# Substitutions in a nanobody against microsporidian ECU08_1425

The target is the ECU08_1425 protein from Microsporidia.

Target sequence: MLRLLDIPVEGRTVYSFGKVRDKLENGKYEVSFREKTIIITTDRRLSIGSWIRMYGTFKSGVLRTIFVGELDGVDINLLEKAVRYVACRRKI

Starting nanobody, numbered sequentially along the chain: QVQLQESGGGLVQPGGSLRLSCAASGSEFRDAARGWYRQPPGKQREWVATINGFGAKVYADSVKGRFAISRDNAKNTVYLQMNDLKPEDTAVYYCNARKGDLESWGQGTQVTVSS

All structures and binding effects described here were computed, and none was measured.

## Round 1: R98V

Grafting R98V onto the starting design was predicted to loosen its grip on the target severely. R98, in the binder's CDR3, had formed a salt bridge with target E30 and lain against target R21, despite the two arginines sharing a charge. Both partners sit in strands.

With valine there, the binder could not be placed on the target with any confidence. Valine is short and uncharged, so the loss of both reach and charge was a plausible cause. The starting sequence remained the working design.

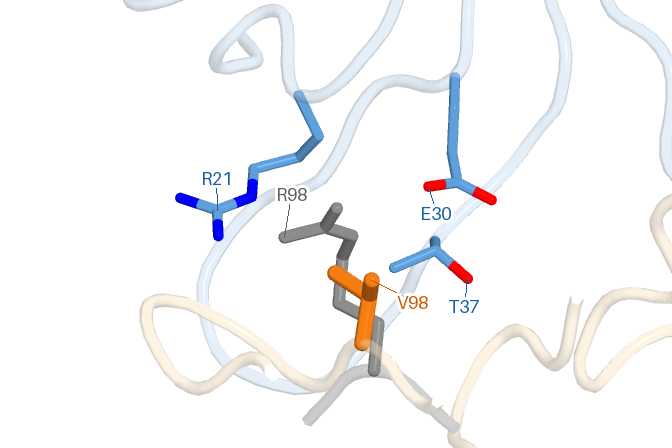
R98V near target R21, E30 and T37, with the old side chain in gray, the new one in orange and target residues in blue. Dashes in these pictures mark polar contacts in a single prediction; only those that persist from model to model count as bonds in the text.

## Round 2: R98I

Our model estimated that R98I greatly diminished binding. Isoleucine offered a little more hydrocarbon than valine, but it was equally unable to replace arginine's salt bridge to target E30. Again no reliable bound arrangement emerged, so there were no new contacts to inspect. A nonpolar group seemed a poor match for this charged patch, and R98 stayed.

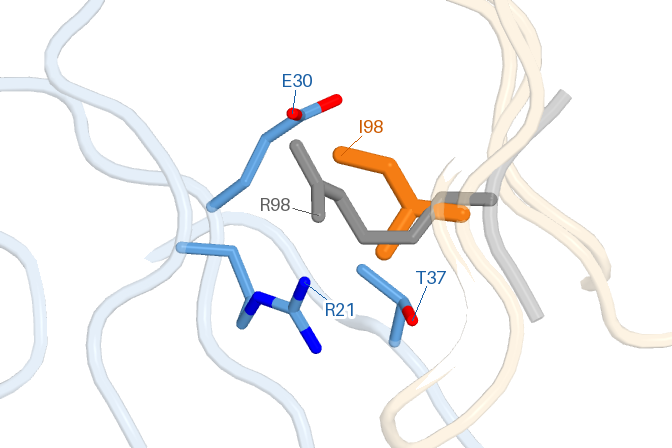
R98I shown with target R21, E30 and T37.

## Round 3: R98W

The R98W variant probably bound the target far worse. Tryptophan is large, and its ring can stack on an arginine, which in principle could have preserved the contact with target R21. It has no positive charge for target E30, however, and the prediction failed to settle on a convincing complex. Bulk alone apparently could not stand in for arginine, and the substitution was dropped.

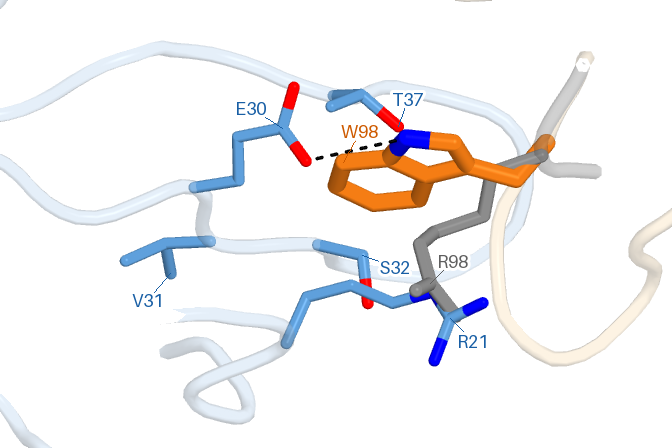
R98W among target R21, E30, V31, S32 and T37.

## Round 4: D31K

Probably, D31K left the binder holding the target about as tightly as before. D31, in CDR1, had been in a mixed environment, forming a salt bridge with target K36 while sitting close to the like-charged target E35.

Lysine made no consistent contact with the target. One favorable and one unfavorable interaction disappeared together, so they may have canceled, or neither may have mattered much. The working design kept D31.

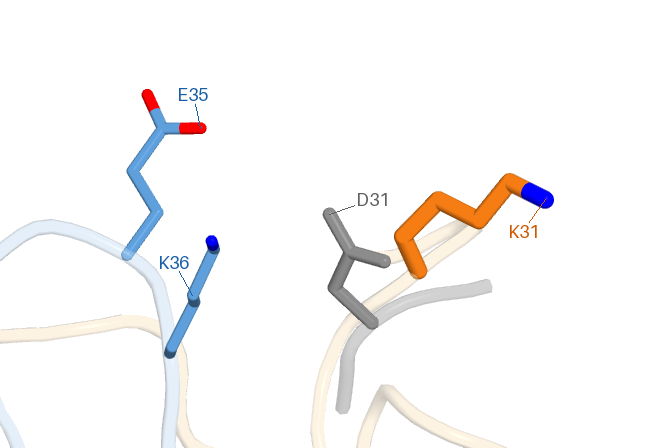
D31K beside target E35 and K36.

## Round 5: N52L

For N52L, the prediction was a large improvement on the working design. N52, in CDR2, had only grazed target T37, I38, I39 and G61. Leucine settled against T37, I38 and I39, a stretch of strand rich in nonpolar surface.

The two side chains are similar in size, but asparagine's amide needs hydrogen-bond partners, whereas leucine is readily buried against hydrocarbon. That better match was the likely source of the gain. Elsewhere, binder D31 lost its unfavorable proximity to target E35, and binder F54 lost contact with target K36. N52L became part of the working design.

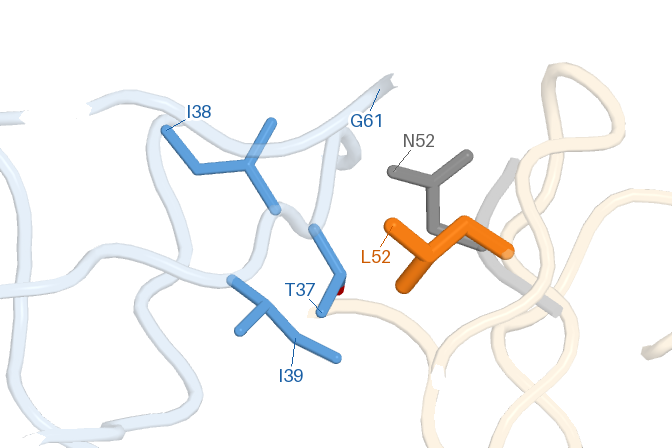
N52L with target T37, I38, I39 and G61.

## Round 6: R98E

Introducing R98E into the new working design sharply loosened its predicted grip. Glutamate might have complemented target R21, but it also put a negative charge where arginine had paired with target E30. No trustworthy bound structure was obtained.

Nonpolar, aromatic and acidic replacements had now all had this effect. The simplest inference was that the long, positive side chain reaching E30 helped anchor the binder, even with R21 close by. R98 was retained.

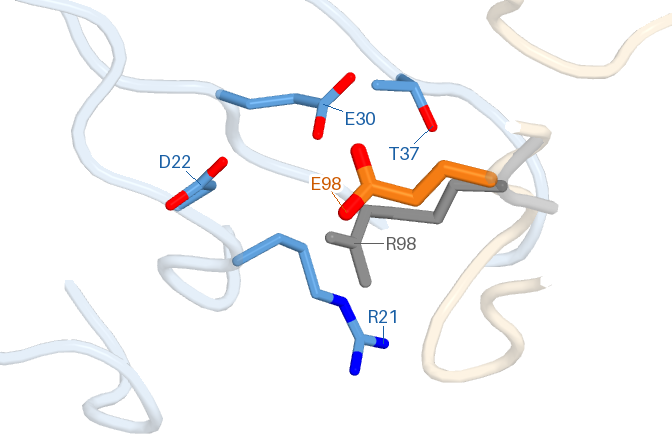
R98E, with the variant laid onto the earlier design's pose, near target R21, D22, E30 and T37.

## Round 7: E103K

By our model's estimate, E103K boosted binding. E103, in CDR3, had made no lasting contact with the target, whereas lysine formed a salt bridge with target D22. Reversing the charge plausibly turned an idle side chain into a partner for this strand aspartate, which also accepted a hydrogen bond from binder framework residue Y37.

Other contacts shifted too. Binder F54 gained packing against target I7 and F58, while binder G100 lost a backbone hydrogen bond to target R21, so the benefit may not have come solely from the new bridge. The working design now carried N52L+E103K.

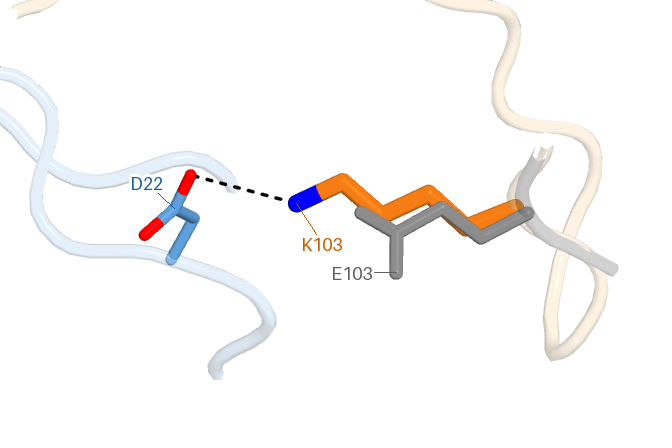
E103K next to target D22.

## Round 8: F54I

The F54I variant was expected to bind the target less well. F54, in CDR2, had spanned a nonpolar patch made of target I7 and P8, in a loop, and I38 and F58, in strands. Isoleucine kept only the contact with F58.

Binder L52 picked up target G61, and binder G100 regained its backbone hydrogen bond to target R21, but these were evidently not enough to compensate. Being hydrophobic did not seem sufficient here, since covering the patch appeared to take the breadth of the phenyl ring. F54 stayed.

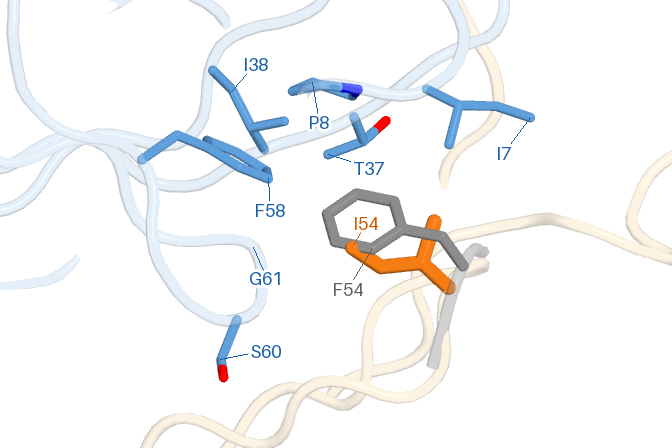
F54I amid target I7, P8, I38 and F58.

## Round 9: D101W

D101W probably left the binder attached less tightly. D101, in CDR3, had formed a salt bridge with target R21. Tryptophan instead lay against target K19 and R21 and made a backbone hydrogen bond to R21. Meanwhile, binder K99 lost both its packing and its salt bridge with target E35.

The new residue touched more of the target, yet the design scored lower, which suggested that the added surface was worth less than the charge pairing it displaced. The substitution was not kept.

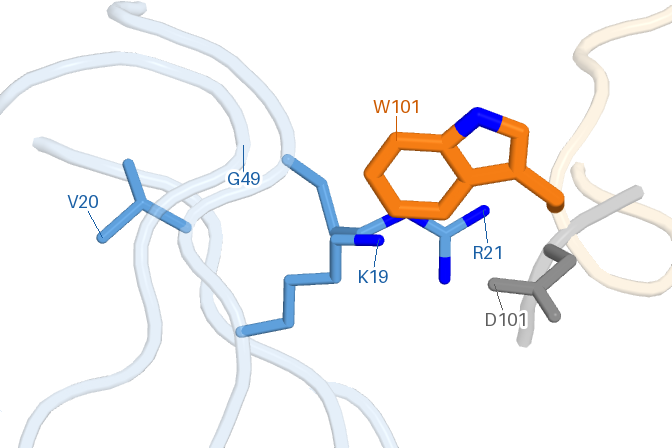
D101W near target K19, V20, R21 and G49.

## Round 10: D101Q

D101Q came out as a predicted regression from the working design. Glutamine is polar but neutral, and it only brushed target R21, where aspartate had made a salt bridge. Binder F54 also lost its contacts with target I7 and F58.

Binder K99 was not disturbed this time, so the change shared with the tryptophan variant was the missing bridge to R21. Polarity without charge appeared inadequate, and D101 was kept.

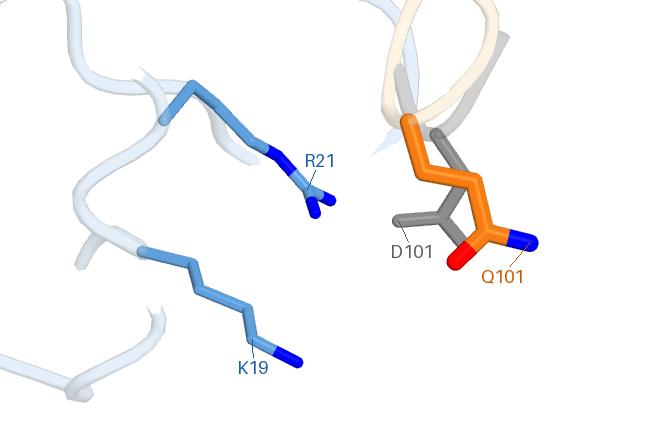
D101Q with target K19 and R21.

## Round 11: G100S

Adding G100S to the working design left its modelled grip essentially unchanged. G100, in CDR3, had lightly touched target R21, S32, R34 and E35. Serine made a hydrogen bond to the backbone of target R34, in a loop.

A hydrogen bond near solvent often just replaces one with water, which may be why this one brought no evident benefit. The working design retained glycine.

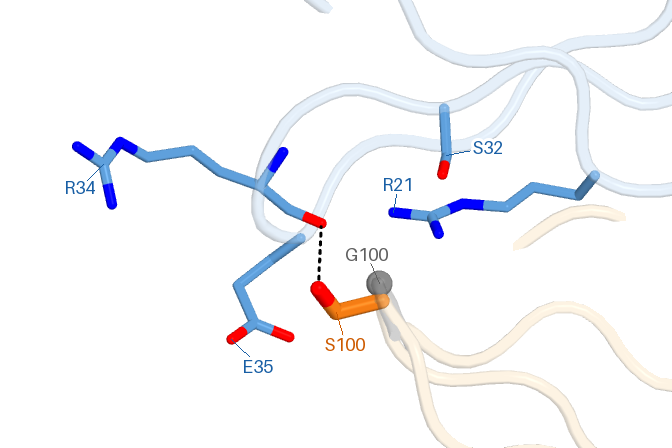
G100S among target R21, S32, R34 and E35.

## Round 12: D31S

Our model estimated that D31S made little difference to binding. In the working design, binder D31 only skimmed target E35, and serine did the same. Aspartate, lysine and serine had now given comparable results, although lysine was tested on the starting design. This CDR1 position seemed to lie at a tolerant edge of the interface, and it was left as D31.

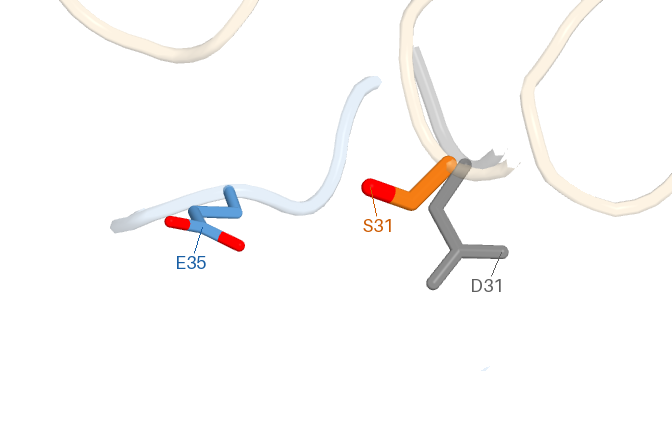
D31S beside target E35.

## Round 13: K99E

The K99E variant bound the target about equally well, according to the prediction. K99, in CDR3, had rested against target E35 and formed a salt bridge with it. Glutamate gave up both interactions and hardly reached E35.

The contacts did not explain why a charge reversal cost so little. Possibly this loop pairing was exposed enough that the side chains could simply turn toward water. K99 remained in the working design.

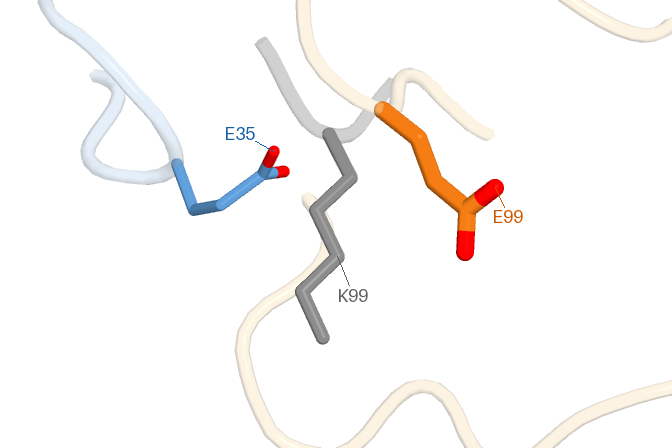
K99E next to target E35.

## Round 14: L52N

In all likelihood, L52N left the binder holding the target far less tightly. It restored the original CDR2 residue while keeping K103. Leucine's close fit against target T37, I38 and I39 gave way to glancing contacts with T37, I38 and G61.

Binder Y37 also lost its hydrogen bond to target D22, and binder F54 lost contact with target F58. The reversal supported the reading from round 5 and suggested that leucine helped seat other parts of the binder as well. L52 was kept.

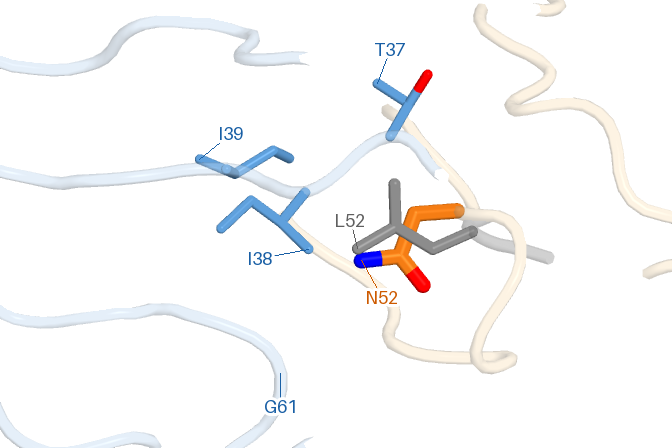
L52N with target T37, I38, I39 and G61.

## Round 15: Y59D

For Y59D, the computed result was no real change from the working design. Y59, at the end of CDR2, had made only marginal contact with target E25, and so did aspartate. Swapping an aromatic ring for a small acid is a large chemical change, but the side chain was presumably too far from the target for it to count. Y59 stayed.

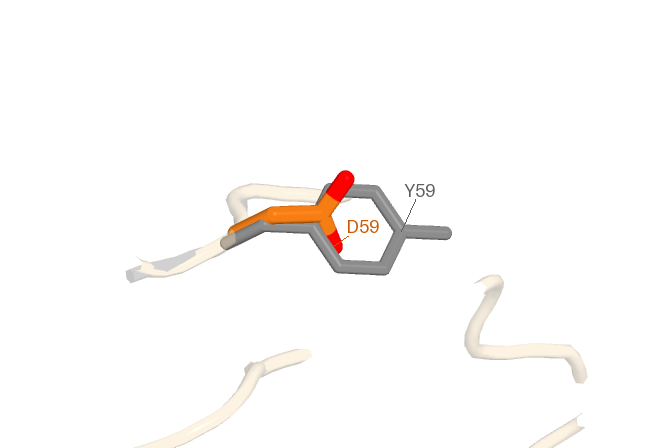
Y59D, with no target residue close enough to be drawn.

## Round 16: D101T

Grafting D101T onto the working design was predicted to weaken its hold. Threonine's hydroxyl can form hydrogen bonds, but this short, neutral side chain scarcely touched target R21, and the salt bridge was gone. No losses appeared elsewhere, which made this the cleanest evidence that the aspartate's pairing with R21 mattered in itself. The substitution was set aside.

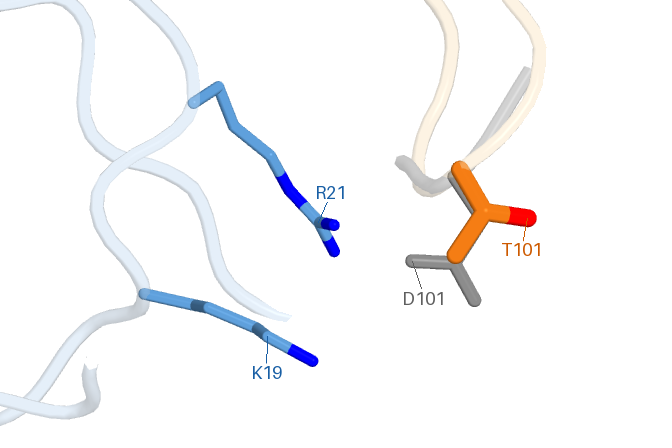
D101T near target K19 and R21.

## Round 17: D101Y

Our model estimated that D101Y reduced binding. Tyrosine lay against target R21 in place of the salt bridge, and binder K99 lost its own bridge to target E35. Given the neutral result for K99E, that second loss was probably the lesser one.

Tryptophan, glutamine, threonine and tyrosine differ widely in size and shape, but all lack a negative charge, the most likely common reason for their weaker predictions. D101 was retained.

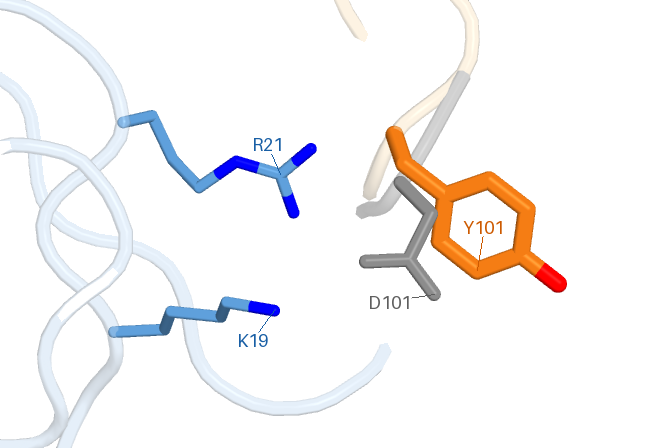
D101Y alongside target K19 and R21.

## Round 18: K99R

The K99R variant probably bound the target about as well as the working design. Arginine reproduced lysine's packing and salt bridge with target E35. Since preserving the charge and reversing it had given similar results, this pairing seemed to contribute little. K99R was not adopted.

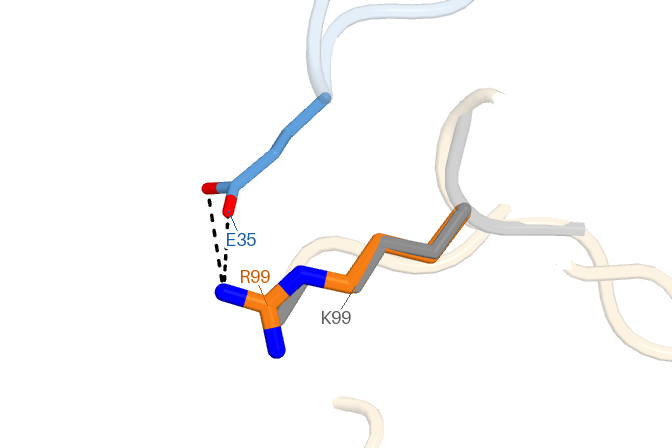
K99R with target E35.

## The final design and what this target wants

The best design overall carried N52L+E103K. It was predicted to bind far better than the starting nanobody, and its interface was modelled with confidence.

Final sequence: QVQLQESGGGLVQPGGSLRLSCAASGSEFRDAARGWYRQPPGKQREWVATILGFGAKVYADSVKGRFAISRDNAKNTVYLQMNDLKPEDTAVYYCNARKGDLKSWGQGTQVTVSS

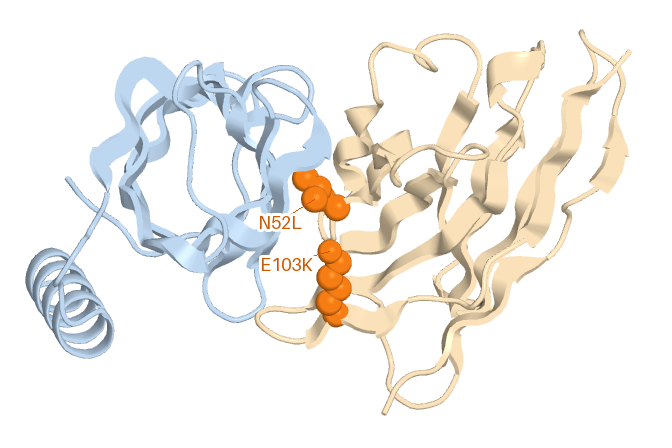
The whole final complex, with the target in pale blue, the binder in pale orange and the side chains that differ from the start as orange spheres.

The predictions favored a binder that combined nonpolar packing from CDR2 with matched charges from CDR3. In CDR2, they preferred leucine to polar asparagine at position 52, against target T37, I38 and I39. At position 54 they preferred a broad aromatic ring to isoleucine, covering target I7, P8, I38 and F58. In CDR3, they favored arginine at 98 for target E30, aspartate at 101 for target R21 and lysine at 103 for target D22.

Binder A33, T50, A56 and V58 added packing around the CDR2 site. From the framework, Y37 hydrogen-bonded to target D22, and W47 lay against target L24, E25 and K28. None of these was varied, so their individual importance remained untested.

Binder positions 31, 59, 99 and 100 tolerated the substitutions tried, with no predicted gain. The changes the predictions argued against were replacing R98, neutralizing D101, making position 52 polar again and giving up the ring at 54. They particularly discouraged trading the salt bridges to target E30 and R21 for hydrophobic bulk, even when the larger side chain touched more of the target.